# Fitting a Minibinder to Ribonuclease VapC

The binder covers a largely helical face of ribonuclease VapC from *Mobiluncus*, where hydrophobic side chains are bordered by charged residues and exposed loop backbone. The binder is a 63-residue miniprotein that lays its second helix across this face, with further contacts from the flanking loops and its third helix.

Target sequence: MKYLLDANVLIAVSSDTHPDHEKALTWIRKGGDFLICPIAQGALVRYFLQVGHPIETARNYLLQLSSFEGCTTITDDLTYDNANLEGITGHKQVTDVYLAELAKHQEALLATLDQKIALLRPDLVFLVS

Starting binder sequence: MTERERRAAAVLREVIKRNEGGIPLEQNPFLAYLYARQFLRREGDDRPFTDEELRRVLEEAKQ

Co-folded model of the target and the binder:
């Protein structure tokens, strides 16, 4: 099974001091292939700077992740006007629904810690719990 | 420790020795998991790790 990693999952699994680290890591160990998009990469880089890592460390981490078989960096090759955004009622849902649609575009599920998006698009989303 | 775990730990120990300028592998179980999984997949073993297996592998690799 292929999974597009939501930023929260990627950050959580990447830092052993993150409050959701063990949950994310437990799920990751069950296997599967992972996709990482630029939105999640950007969130991870910002997180690393926020916790005190230099930018070179964040960039090297992204390069290491992309070097593994079954851990693939993808592009945002789906435009918003081609994504199914039906059912969105709030501005905070837009990125999450787009990511679910991007995962579908890559024949993957969006893996997330966010219960709200999992309830909104249960056909596209895997809730890490 | 199983032989699977021993071999994975040996791989991680070598990666730890060569790690330069990055997050230490012993502080990043996700990278450790990916290195170990890649090695085992190349050996034809794609079984998931349990929580206990990964912990044992990381602890052994630190030594």

All structures and changes in binding described here are computed predictions, not laboratory measurements. Each trial makes one change to the current lead, the best design so far, and is compared with it.

## Aromatic residues of the second helix

Trial 1 makes the change Y33D, and predicted affinity decreases. Binder Y33 rests against target I28 and R29 and forms a hydrogen bond to the backbone of I28. With aspartate, the binder cannot be placed reliably, so there are no new contacts to compare. A short, charged side chain probably replaces neither the surface of the ring nor the reach of its hydroxyl.

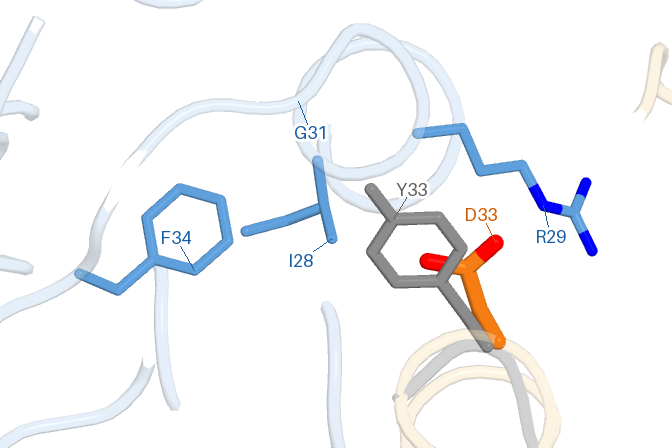
Y33D, with the old side chain in gray, the new one in orange, and target I28, R29, G31 and F34 in blue. Only one of the repeated predictions is pictured each time, with dashes for its possible hydrogen bonds; only those that persist from model to model count as bonds in the text.

In trial 2, F30L is predicted to weaken binding. Binder F30 sits among the hydrophobic target residues V13, I28 and L65, whereas the leucine variant yields no dependable model of the complex. Leucine is also hydrophobic, which suggests that this site is sensitive to size and shape. The starting design remains the current lead.

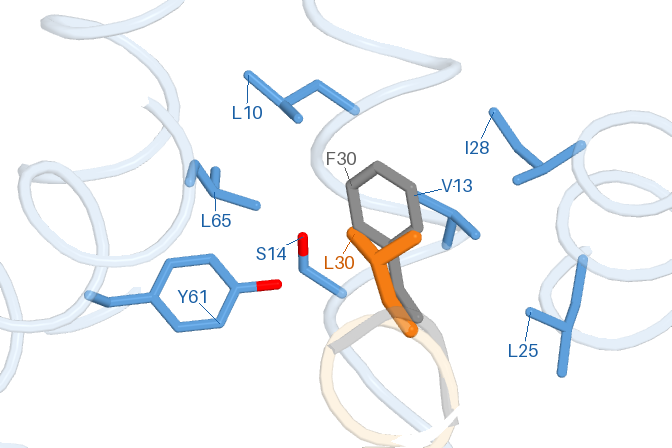
F30L, shown with target residues including V13, I28 and L65.

## The loop and third helix beside target R29

Trial 3 introduces F49I in the loop before the binder's third helix, and predicted affinity increases. Both side chains only graze target R29, and neighboring binder P48 loses its contact with target K30. These contacts do not explain the gain. The I49 design becomes the current lead.

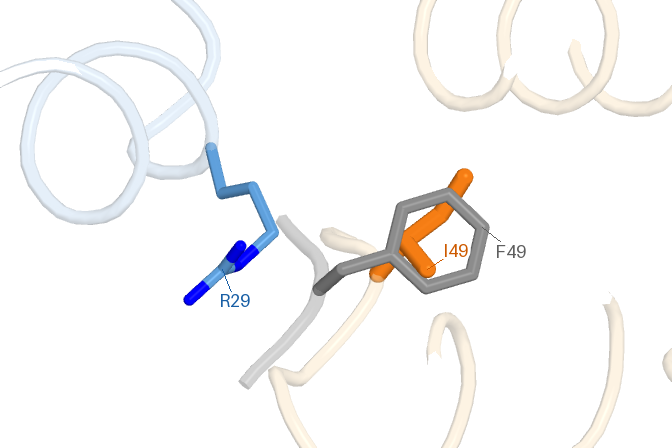
F49I beside target R29.

D51A, in trial 4, is predicted to strengthen binding. In the third helix, binder D51 lies against target R29 and forms a salt bridge with it. Alanine scarcely reaches that arginine, and binder R37 also loses a hydrogen bond to the backbone of target E69. The source of the gain is unclear, although exposed salt bridges often contribute little because water solvates the separate charges well. A51 is carried forward with I49.

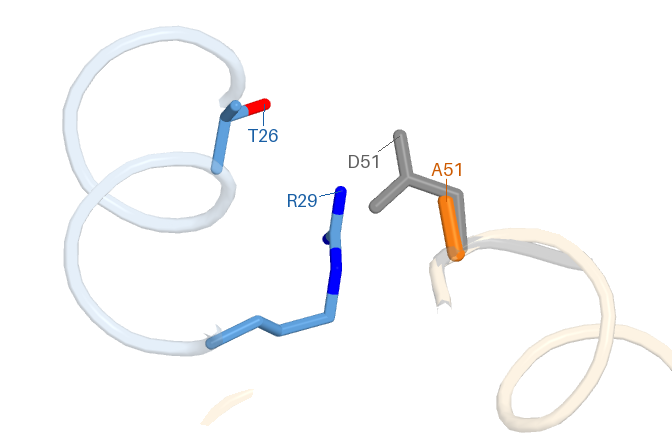
D51A with target T26 and R29.

## The second helix beside target E69

Trial 5 tests Q38D, which lowers predicted affinity. Like the glutamine, binder D38 touches target F68 and hydrogen-bonds to the backbone of target E69. However, it brings a negative charge close to the E69 carboxylate, and the salt bridge from binder R42 to E69 disappears. Repulsion is a likely cause, and Q38 stays.

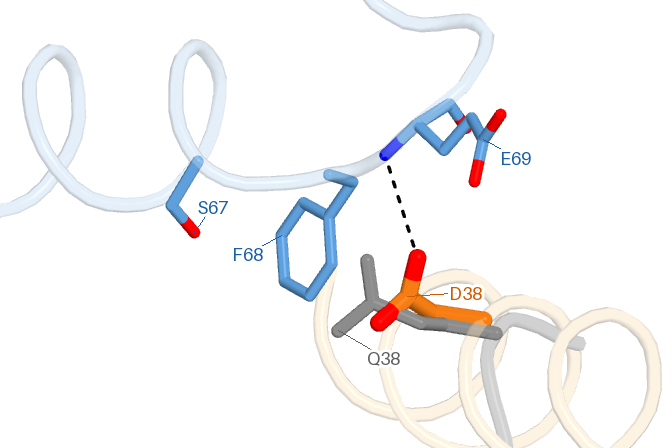
Q38D with target S67, F68 and E69.

## The loop before the third helix

With I49L in trial 6, predicted affinity decreases sharply. Leucine, like isoleucine, makes only glancing contact with target R29, but binder Y33 loses its hydrogen bond to the backbone of target I28. Moving the side chain's branch point may affect the interface indirectly, though the local contacts do not account for so large a loss.

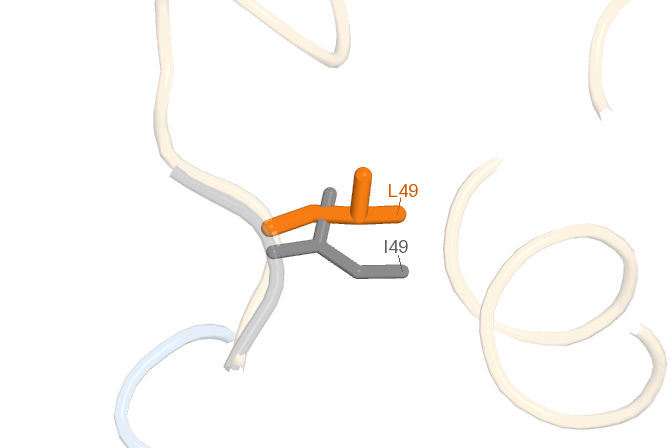
I49L, with no target residue near enough to be drawn.

Trial 7, I49W, leaves predicted affinity essentially unchanged. Tryptophan lies against target R29, and its backbone hydrogen-bonds to that residue. Binder P48 regains contact with target K30, and binder L54 meets target L25 and R29. A fuller set of contacts therefore need not mean stronger predicted binding. The current lead keeps I49.

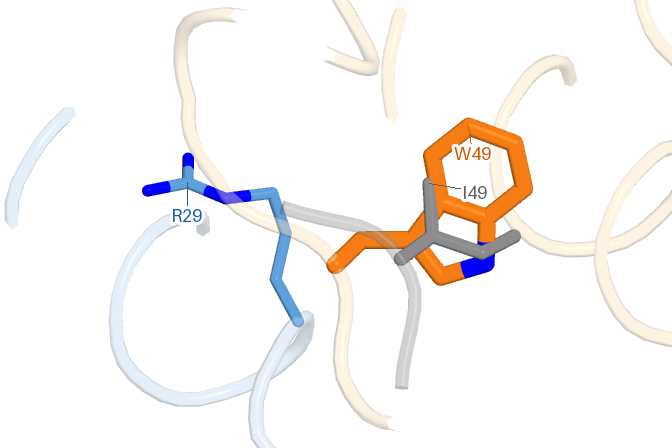
I49W beside target R29.

## The middle and start of the second helix

In trial 8, L34Y is predicted to weaken binding greatly. Binder L34 makes a hydrophobic contact with target F68, while the tyrosine variant has no reliable placement on the target. The longer, rigid side chain and its polar hydroxyl plausibly fit poorly in a space that suits leucine. The change is discarded.

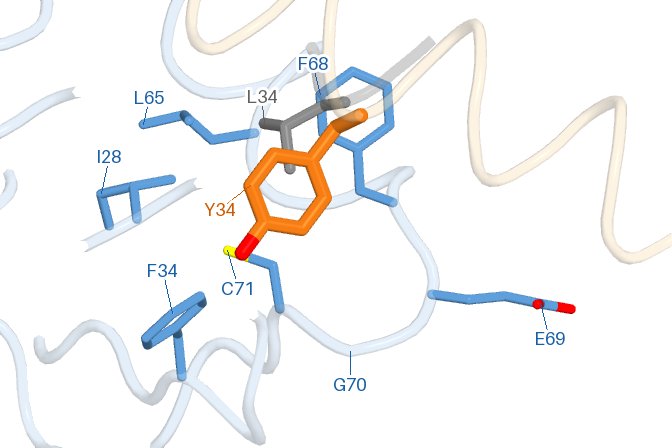
L34Y among target residues including I28, F34, L65 and F68.

Trial 9 makes the change P29R, and predicted affinity rises. At the start of the second helix, binder P29 touches target H21 and L25. Arginine keeps the L25 contact, hydrogen-bonds to H21 and forms a salt bridge with target E22. It also rests against target D16 and hydrogen-bonds to it through the binder backbone. Elsewhere, binder N28 gains a hydrogen bond to the backbone of target S14, and the backbone of binder I49 gains one to target R29.

Arginine seems suited to this polar rim, since it offers a long aliphatic stem, a positive tip and the backbone NH that proline lacks. It joins I49 and A51 in the current lead, so both chains now have an R29.

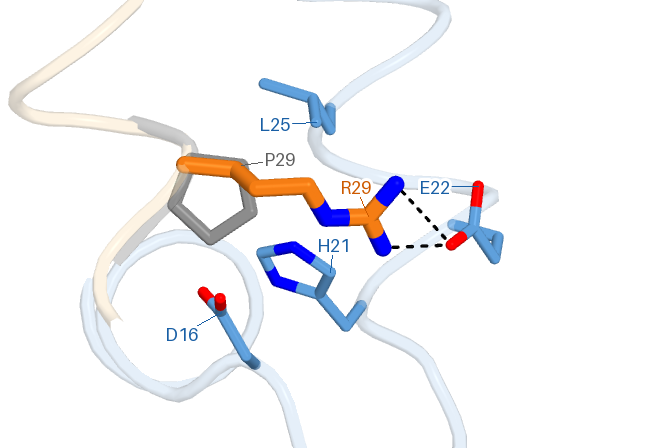
P29R with target D16, H21, E22 and L25.

## The start of the third helix

T50E, in trial 10, has no appreciable effect on predicted binding. Threonine and glutamate alike only brush target R29 from this loop position. No salt bridge forms despite the opposite charges, and the current lead retains T50.

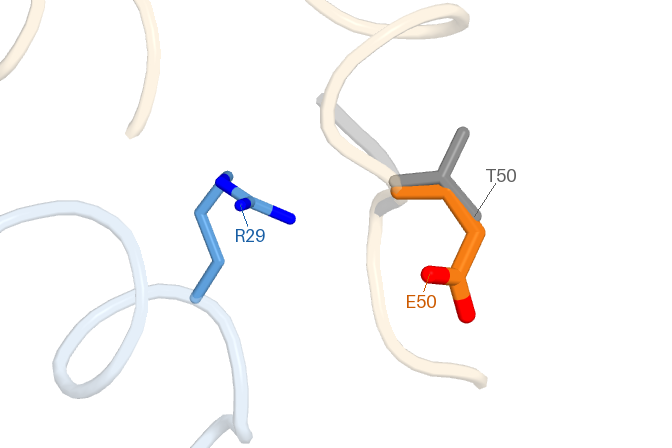
T50E beside target R29.

Trial 11 tests A51E, and predicted affinity holds about steady. Alanine's marginal contact with target R29 gives way to a carboxylate near target E22. The like charges carry no evident cost, perhaps because a flexible side chain at the edge can stay solvated. Negative charge alone thus seems not to explain why aspartate fares less well here. A51 stays.

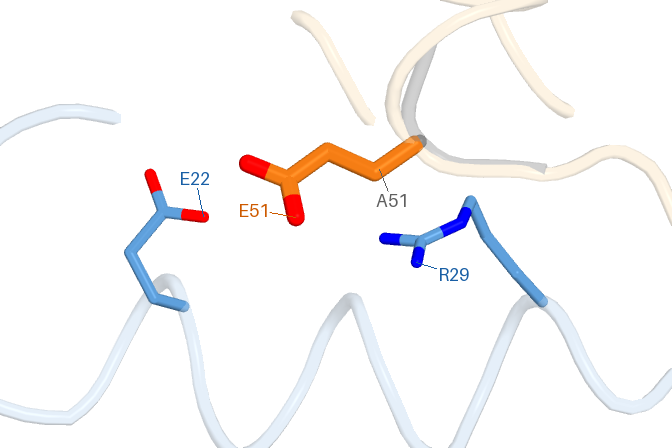
A51E with target E22 and R29.

## The first turn of the second helix

In trial 12, the binder change R29L decreases predicted affinity. Leucine preserves the contact with target L25 but gives up arginine's interactions with target D16, H21 and E22. This suggests that arginine's advantage lies in engaging the polar rim, which hydrophobic contact alone does not replace.

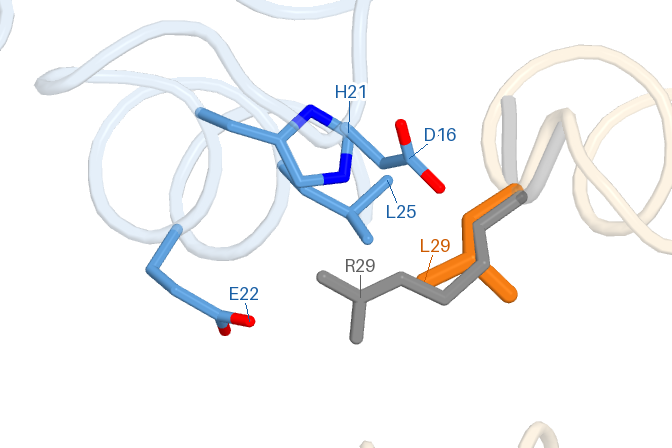
Binder R29L with target D16, H21, E22 and L25.

Trial 13 introduces F30W, and predicted affinity falls steeply. Tryptophan keeps phenylalanine's contacts with target V13, I28 and L65 and extends to target L5 and L10, while binder R29 gains a salt bridge with target D16. The added contacts do not explain the loss, but the larger ring may crowd the site or bury its NH without a partner. Taken with F30L, the result suggests a site closely matched to phenylalanine, which is retained.

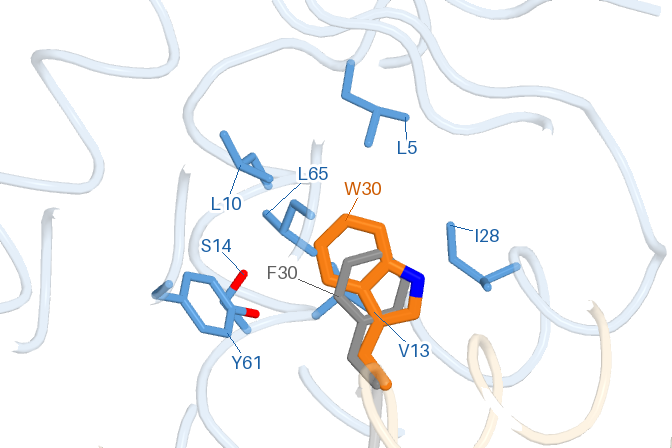
F30W among target residues including L5, L10, V13, I28 and L65.

## The loop facing target R29 and K30

Trial 14 restores the original residue with I49F, a change predicted to weaken binding. The binder backbone here keeps its hydrogen bond to target R29 and adds one to that residue's main chain. Binder P48 and L54 gain contacts with target K30 and R29, respectively, but binder R29 loses its hydrogen bond to target H21. The preference for isoleucine agrees with trial 3, where that bond is not in play, so its loss is unlikely to be the whole explanation.

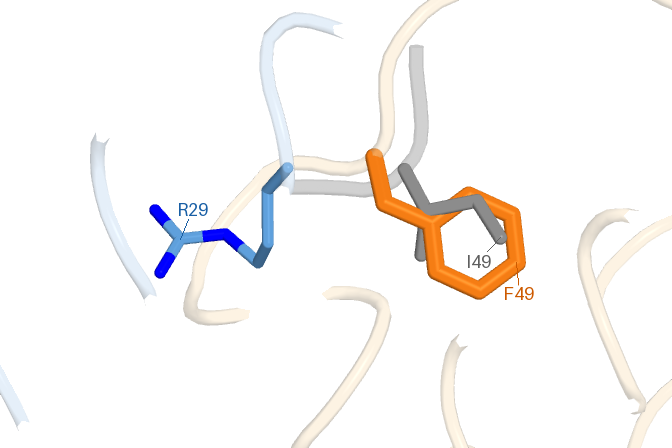
I49F beside target R29.

With I49H in trial 15, predicted affinity decreases. The backbone hydrogen bond to target R29 is lost, leaving only a faint contact. Binder V15 now meets target F68, and binder N19 touches target Q64 and hydrogen-bonds to target S67. Meanwhile, binder I23 leaves target H53, and binder R29 leaves target D16. Such scattered differences suggest a less favorable seating of the whole binder. I49 stays.

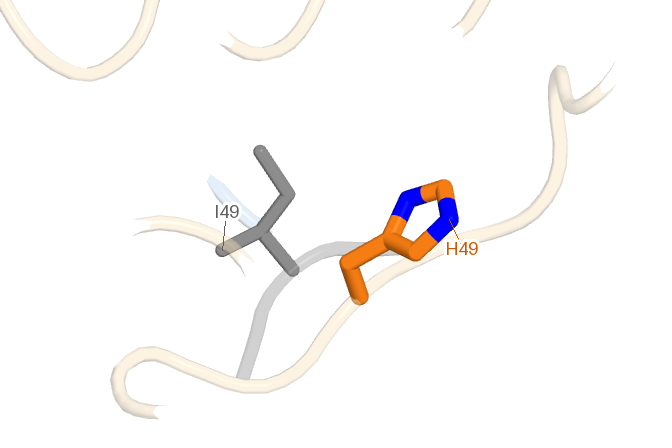
I49H, with no target residue near enough to be drawn.

## The rim around target H21 and E22

In trial 16, the binder change R29H is predicted to weaken binding. Histidine keeps the contact and backbone hydrogen bond with target D16 but no longer engages target H21, E22 or L25. Shorter than arginine and mostly uncharged at neutral pH, it probably cannot span the rim. The current lead is unchanged.

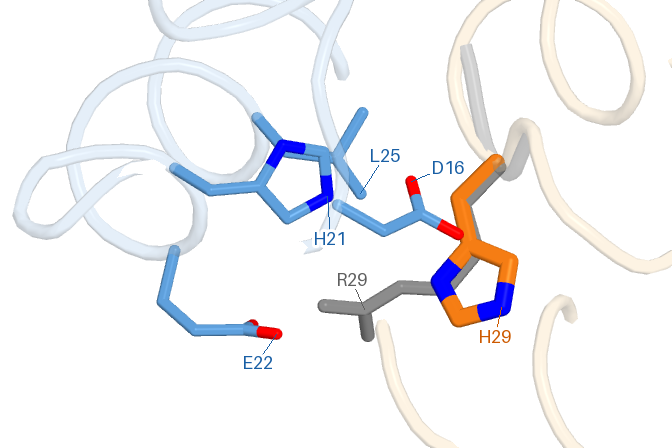
Binder R29H with target D16, H21, E22 and L25.

## The whole interface

The best design is the one from trial 9, which carries F49I, D51A and P29R. Its predicted affinity is much higher than that of the starting binder.

Final binder sequence: MTERERRAAAVLREVIKRNEGGIPLEQNRFLAYLYARQFLRREGDDRPITAEELRRVLEEAKQ

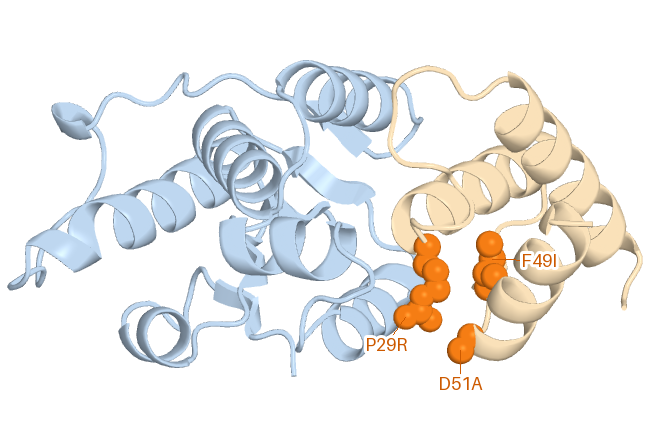
The final complex, with the target in pale blue, the binder in pale orange and the side chains that differ from the start as orange spheres.

The predictions favor a binder whose second helix carries the interface. It needs phenylalanine at position 30 against target V13, I28 and L65, tyrosine at 33 beside target I28, and leucine at 34 against target F68. Binder I23, L31, Y35, R37 and R41 also contact the target, although no trial tests them.

Around this core, the predictions favor a long, positive side chain at binder position 29 to reach target H21 and E22, and neutral glutamine at 38 near target E69. Alanine suffices at 51, with no salt bridge. At 49, isoleucine is matched only by tryptophan among the residues tried, for reasons the contacts leave open.

The changes to avoid, on these predictions, are shrinking or enlarging binder F30, putting tyrosine at 34, placing aspartate at 33, 38 or 51, shortening the arginine at 29, and using leucine, phenylalanine or histidine at 49.